# Shaping a helical minibinder for an XRE family regulator

The target, a bacterial transcriptional regulator of the XRE family: MNSLKLFGKRLKELRKINKLTQEQLSEIIGLDPKQICRIENGACFTTFETLQKISKVFNVEISDLFFFEHKKPKDALINEMNEIFQSASDDQIQLIYKIVKAINF

The starting binder, 69 residues long: SITEEFAVFFISALAEIAENGNAKVASEVIEEVLEELEEILEEDEEDGEAIKFAKDMLSDFLEYLRKKQ

Computed backbone of the complex, before any changes:
Amino acid sequence: MNSLKLFGKRLKELRKINKLTQEQLSEIIGLDPKQICRIENGACFTTFETLQKISKVFNVEISDLFFFEHKKPKDALINEMNEIFQSASDDQIQLIYKIVKAINF
Amino acid sequence: SITEEFAVFFISALAEIAENGNAKVASEVIEEVLEELEEILEEDEEDGEAIKFAKDMLSDFLEYLRKKQ
């Protein structure tokens, strides 16, 4: 399952925990209900401003919006990362490298 | 898009770093990455939408981290 679908599933989970419909959530954060539906189905992501509004509505931290269960073996994760690296542009790989270094292994 | 897929993991990682007491480190990473993105935009306008998306996302996040400090 790709990261957009993972985020969409998490958003739907949190919305249901807070007992909101897509229409109710969209009204509170100022988005079109169709946009909420697209995000939840993994068709697109959103802006950081919208992430902040979502976190406030659900009374959670930004990082809690990304709390995915991720239990893949190391070799599977390495293979997945290699596929991403092969498809990345030169500019994208430079960005990825800086992020990885920032984690401070 | 692949840019959007990376944004999910990137924001997740930086948010976790910031919330574990390393907001200064997260801010420094974002600032460095923003400088790289601005350089790329000056050289390659054809990928501008994807790079602009990343730049806008990171700029807003940097502002958020600065206010949280």

The binder's helix 1 lies across the target's Ser3, Leu4, Phe45 and Phe66 and reaches Ile62 and Ser63. Helix 3 covers the target's Phe48, while helix 2 meets its C-terminal helix around Lys98 and Ala102. All structures and binding effects here, however plausible, are computed rather than measured.

Each mutant is made from the running best, initially the starting binder, and all substitutions are in the binder.

## The two ends of helix 1

The mutant carrying E4P, F6H and D60S, compared with the running best, is predicted to have lower affinity for the target. In the starting binder, Glu4 lies against the target's Leu4, Cys44 and Phe45 and hydrogen bonds to the Phe45 backbone, while Phe6 touches target Ile96 and Asp60 touches target Phe48. The mutant has no reliable placement, so its contacts are unknown. Proline cannot reproduce glutamate's hydrogen bond, which is one possible cost.

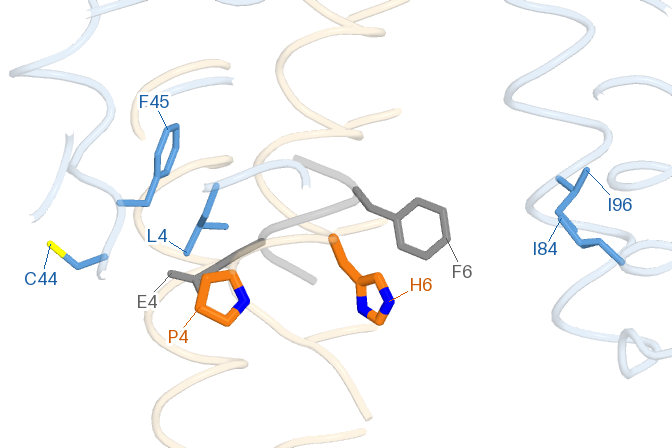
E4P and F6H with target Leu4, Cys44, Phe45 and Ile96, showing old side chains in gray, new ones in orange and target residues in blue. Here and below, any dashes link polar atoms that lie close in one sampled model; the text counts only contacts that most of the models share.

Binding-wise, the E19D and D60L mutant is predicted to be impaired. Binder Glu19 hydrogen bonds to both the side chain and backbone of target Ser63, despite the like charge of nearby target Glu61. Aspartate keeps the charge but is one carbon shorter and may fall short of Ser63. With no dependable model of the complex, the leucine could equally be responsible.

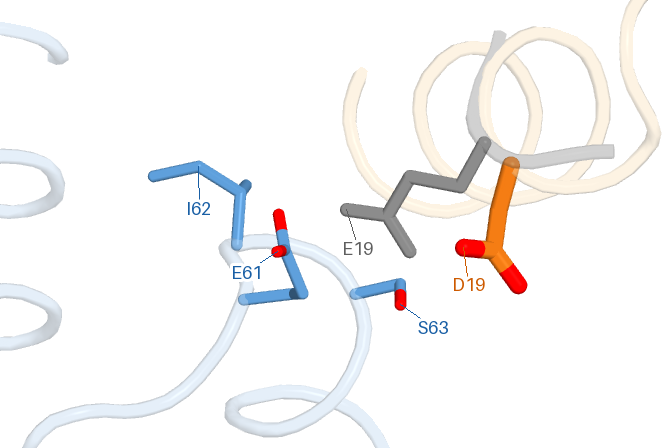
E19D laid onto the earlier design's pose, beside target Glu61, Ile62 and Ser63.

## Helix 3 and neighbouring helices

Following F10E and Y64W, the binder is expected to bind about as strongly as before, and the running best stays. Glu10 touches target Ile99 as Phe10 did, and Trp64 inherits tyrosine's contacts with target Phe48, Gln52 and Ile62. That patch appears to have room for either aromatic ring.

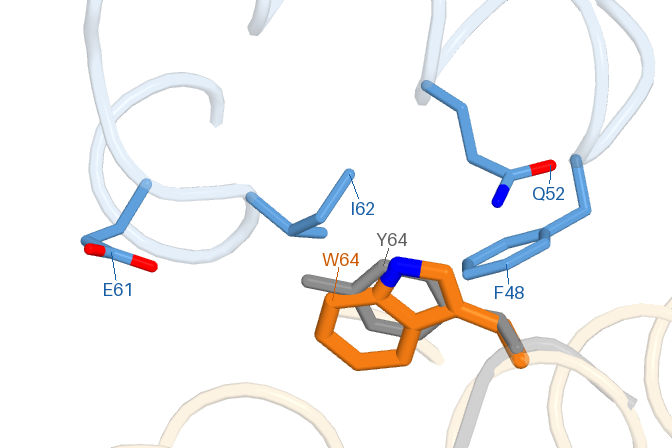
Y64W among target Phe48, Gln52, Glu61 and Ile62.

Against the running best, E36D with M57Y likely loses on predicted binding. Binder Glu36 forms a salt bridge with target Lys98, and binder Met57 fits against target Phe45, Thr47 and Phe48. A shorter acid might miss the lysine, and a rigid ring might crowd the methionine's space, but the mutant's position is too uncertain to tell.

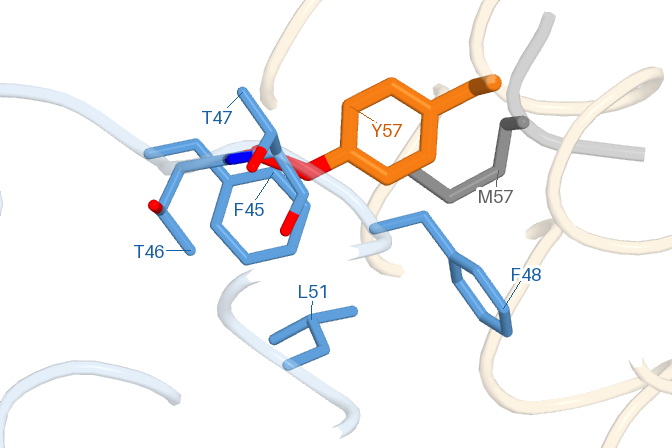
M57Y beside target Phe45, Thr46, Thr47 and Phe48.

Combining S1P, E5N and F6L is predicted to reduce affinity. Originally, Ser1 only grazes target Leu4, Glu5 rests on Leu4 and hydrogen bonds through its backbone to target Ser3, and Phe6 meets target Ile96. No trustworthy complex emerges, and the old contacts do not single out a cause.

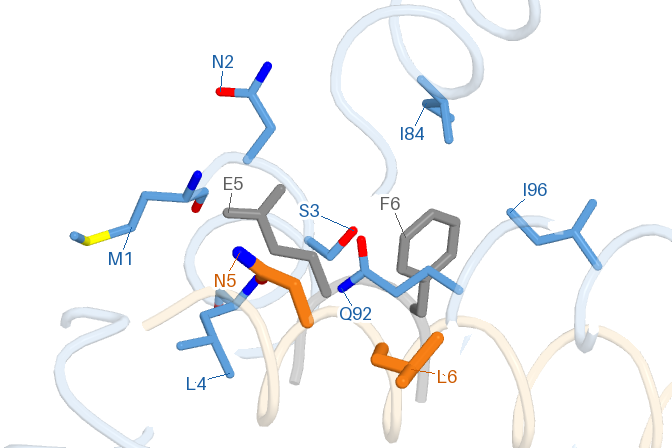
E5N and F6L with target Asn2, Ser3, Leu4 and Ile96.

In the modelling, binding by the D60S and Y64E mutant is impaired. Both positions originally touch target Phe48, and Tyr64 also covers target Gln52 and Ile62. The mutant does not settle convincingly on the target. Glutamate would put a charge on a largely hydrophobic patch near the target's acidic Glu61, a plausible penalty, though D60S may contribute.

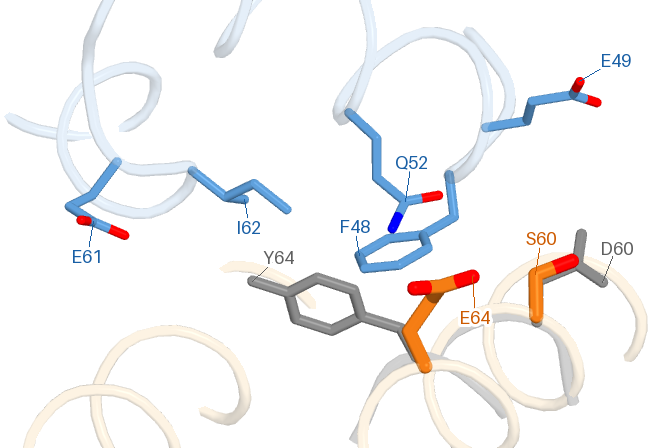
Y64E and D60S with target Phe48, Glu49, Gln52, Glu61 and Ile62.

## Helix 1 from target Ser3 to Phe66

With F9E and F61M, the binder is predicted to bind more strongly, and this becomes the running best. Phe9 merely leans on target Ser3, whereas Glu9 also hydrogen bonds to it, giving a polar residue a polar partner. Binder Met61 keeps the contact with target Phe48.

The interface shifts as well. Binder Val25 and Val29 gain target Ala102 and Ile99 respectively, while binder Phe6 and Phe10 leave the target's C-terminal helix and Glu5 loses its bond to Ser3. Either substitution could drive the gain.

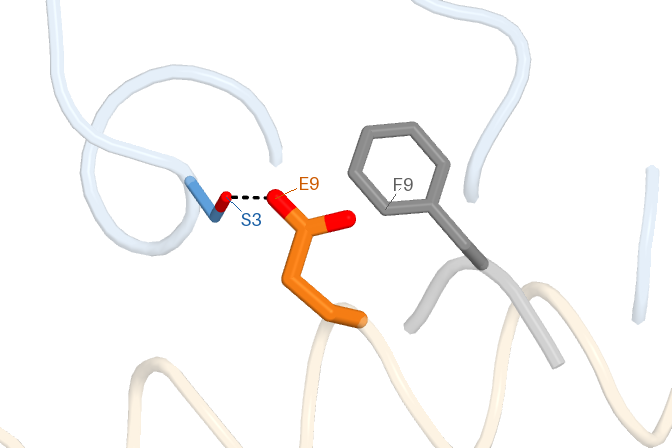
F9E beside target Ser3.

V8W with N22E likely loses to the running best on computed binding. Binder Val8 nestles among target Ser3, Leu4, Phe45 and Phe66, whereas binder Asn22 just brushes target Asn104. Tryptophan may be too big for valine's niche, although there is no credible pose to check this against.

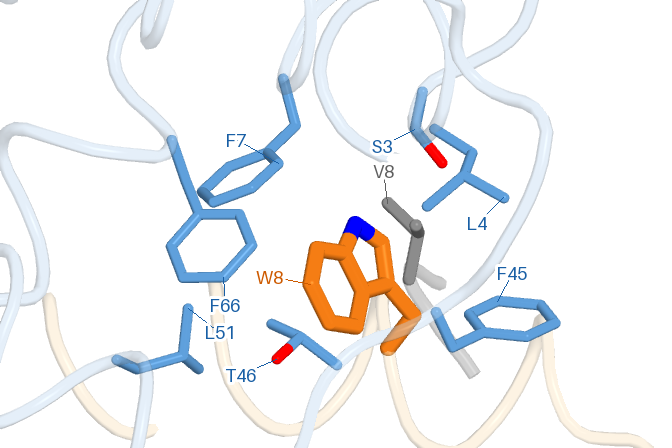
V8W among target Ser3, Leu4, Phe7, Phe45 and Phe66.

E4Y, I11K and V29Y together are predicted to reduce affinity sharply, and the mutant cannot be placed with confidence. They remove the glutamate that bonds to the target's Phe45 backbone, put a charge where Ile11 meets target Phe48 and Phe66, and add bulk where Val29 meets target Ile99. Any of these could be costly.

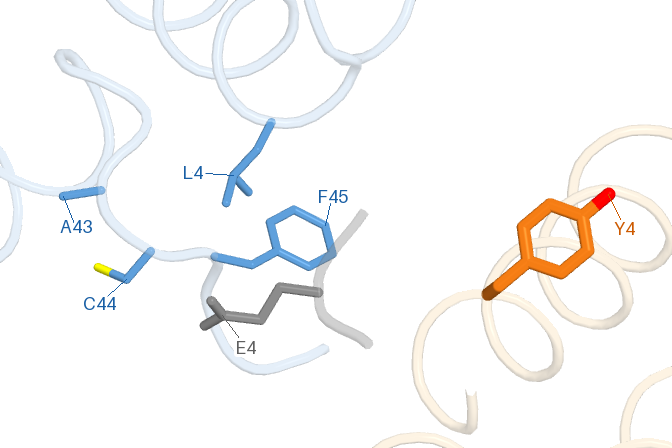
E4Y laid onto the earlier design's pose, near target Leu4, Cys44 and Phe45.

Predicted binding is improved in the S12G and Y64W mutant, which becomes the running best. Gly12 has only a faint contact with target Phe66, where serine sat against it, and Trp64 keeps tyrosine's partners, target Phe48, Gln52 and Ile62. Binder Val8 gains target Phe68, binder Asn22 gains target Ile103, and the hydrogen bond to target Ser3 passes from Glu9 to the backbone of Glu5.

Removing the serine side chain may let helix 1 seat better. Y64W previously tied, but with a different partner and background, so neither substitution is isolated.

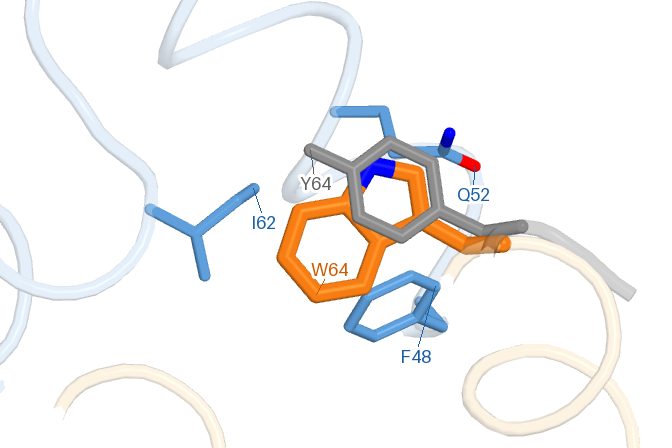
Y64W against target Phe48, Gln52 and Ile62.

After E4A, A15G and E32R, the binder is expected to bind far more weakly, with no well-defined pose. Alanine cannot make Glu4's bond to the target's Phe45 backbone, and glycine removes the methyl group that Ala15 rests on target Ile62 and Ser63. Glu32 hardly reaches target Leu95. Every replacement of Glu4 so far accompanies a predicted loss, though always alongside other substitutions.

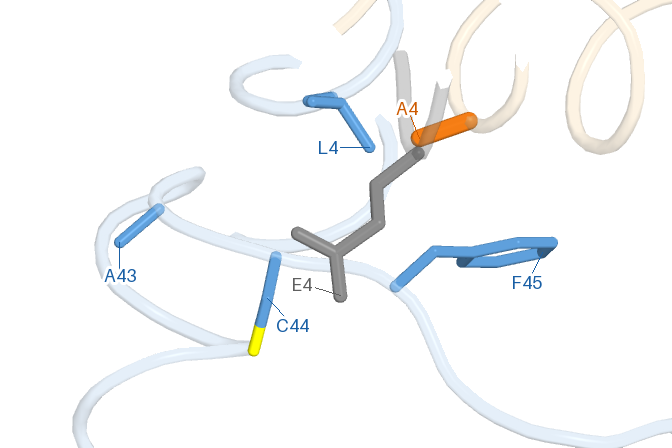
E4A near target Leu4, Ala43, Cys44 and Phe45.

Against the running best, G12Y with E19N likely loses heavily on predicted binding. Tyr12 does make contact with target Phe66 and Phe68, and binder Ile17 replaces Asn22 against target Ile103. But Asn19 only skims target Glu61 and Ser63, losing Glu19's hydrogen bonds to Ser63 and to the Ile62 and Ser63 backbone. Those bonds may outweigh any relief from removing a like charge, or the tyrosine may prop the helix away.

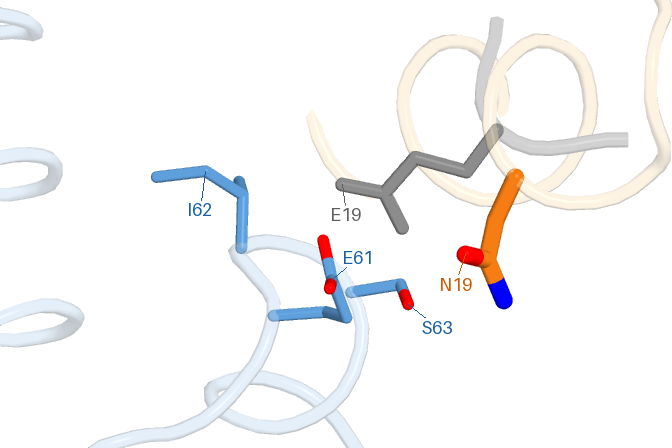
E19N beside target Glu61, Ile62 and Ser63.

V8K with N22Y, compared with the running best, is predicted to lower affinity greatly. Binder Val8 now touches target Ser3, Leu4, Phe45, Phe66 and Phe68, and binder Asn22 meets target Ile103 and hydrogen bonds to the Asn104 backbone. The mutant's arrangement is unresolved, but a long, charged lysine seems a poor match for valine's snug, oily site.

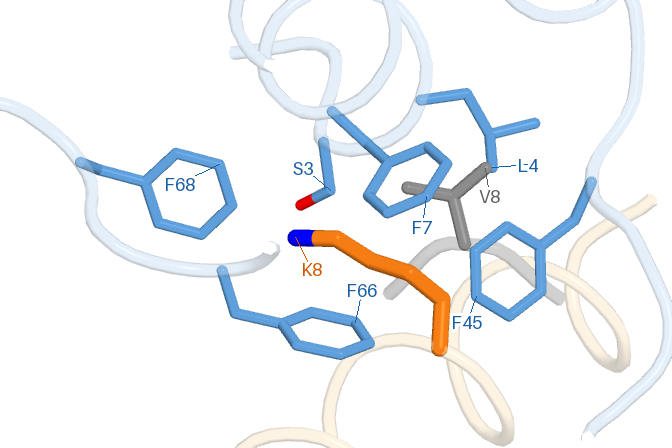
V8K among target Ser3, Leu4, Phe45, Phe66 and Phe68.

## The rim around target Ser3 and Phe48

Binding-wise, the E5N, A7Q and M57N mutant is predicted to be improved, and it takes over as the running best. Asn5 hydrogen bonds to the backbone of target Ser3 and Leu4, and Asn57 to that of target Thr46 and Phe48. Gln7 keeps alanine's contact with target Phe45. Binder Val8 gains target Phe7, Ile11 picks up the Phe45 contact that position 57 gives up, and Glu9 bonds to Ser3 again. Binder Asn22 loses target Ile103 and Asn104.

Both asparagines reach backbone at the start of a target helix, where hydrogen bonding groups often lack partners. That may explain the gain, although E5N also appears in an earlier losing mutant, so context matters.

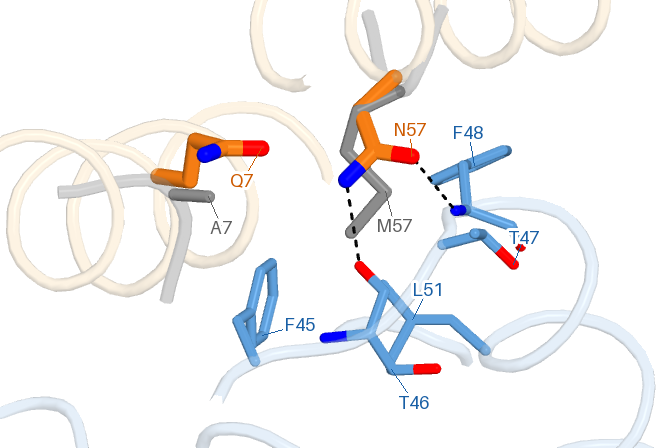
M57N and A7Q with target Phe45, Thr46, Thr47 and Phe48.

Following E9L and N22G, modelled binding is about as strong as before, so neither is kept. Leu9 still touches target Ser3 but lacks glutamate's hydrogen bonds to it and to target His70. Gly22 gives up a bond to the target's Ala102 backbone and has no lasting contact. Binder Asn5 gains further bonds to Ser3, which may compensate. The bonds from positions 9 and 22 look dispensable here.

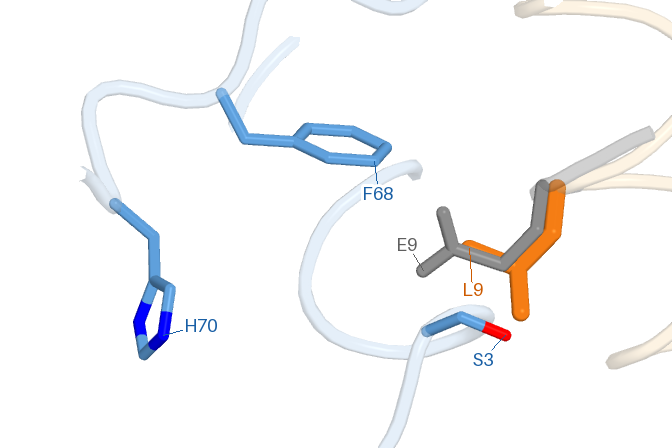
E9L near target Ser3, Phe68 and His70.

N5D, I17L and D60Q together likely win on predicted binding, and they are carried forward. Asp5 keeps the bonds to the target's Ser3 and Leu4 backbone and adds contact with Asn2; a negative charge generally suits a helix's N-terminal end. Leu17 sits against target Ile103, where isoleucine only brushed Ile99 and Ala102. Gln60 stays on target Phe48 and reaches the Glu49 backbone with a hydrogen bond that aspartate did not make, nor could leucine's side chain.

Binder Asn22 regains target Ile103 and Asn104, while binder Val29 and Glu32 lose a contact and a salt bridge, respectively, with target Lys98. The credit cannot be divided among the three substitutions.

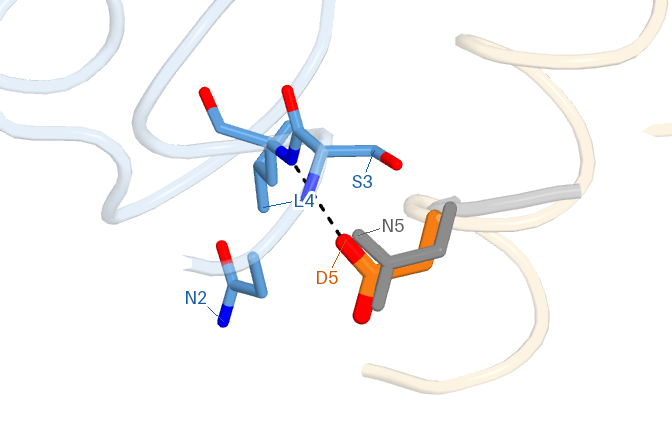
N5D beside target Asn2, Ser3 and Leu4.

T3I with F10T is predicted to reduce affinity, leaving the running best unchanged. Neither position touches the target consistently, before or after, so direct contacts do not explain the result. Binder Asn22 and Val29 gain target Ala102 and Leu95, but binder Glu4 loses target Cys44 and Phae45's company altogether, including the backbone hydrogen bond. The substitutions may act indirectly, by shifting the start of helix 1.

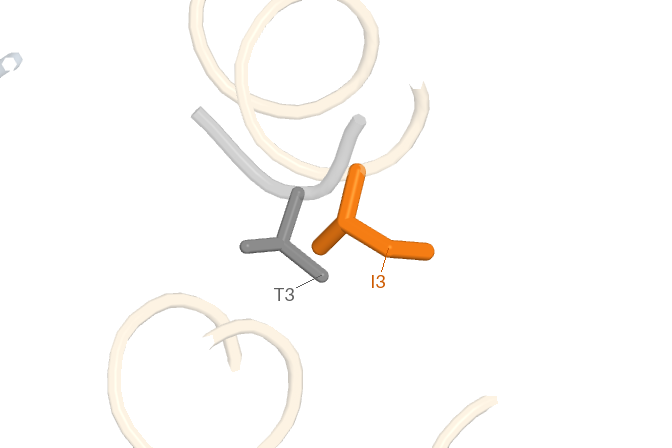
T3I, with no target residue close enough to be drawn.

## What the target asks of a binder

The overall best carries E5D, A7Q, F9E, S12G, I17L, M57N, D60Q, F61M and Y64W. It has a confidently modelled interface and is predicted to bind far better than the starting binder.

Its sequence is: SITEDFQVEFIGALAELAENGNAKVASEVIEEVLEELEEILEEDEEDGEAIKFAKDNLSQMLEWLRKKQ

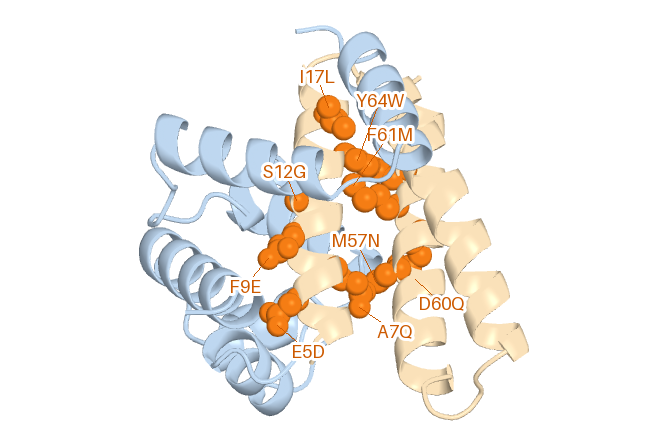
The final complex, with the target in pale blue, the binder in pale orange and side chains that differ from the start as orange spheres.

The predictions favor a hydrophobic centre of modestly sized side chains. Binder Val8 and Ile11 meet the target's phenylalanine cluster, Ala15 sits against target Ile62, and position 12 stays small. Met61 and an aromatic ring at 64 cover target Phe48, while Leu17, Val25 and Val29 line target Ile99, Ala102 and Ile103.

Around that centre, they favor polar side chains that reach the target's backbone: Glu4 to Phe45, Asp5 to Ser3 and Leu4, Glu19 to Ile62 and Ser63, Asn57 to Thr46 and Phe48, and Gln60 to Glu49. Binder positions 9 and 22 appear more forgiving.

They disfavor replacing Glu4, shortening Glu19, adding bulk at positions 8, 12 or 57, and placing charge at 8, 11 or 64. Since every mutant combines substitutions, these preferences are inferences from the overall pattern.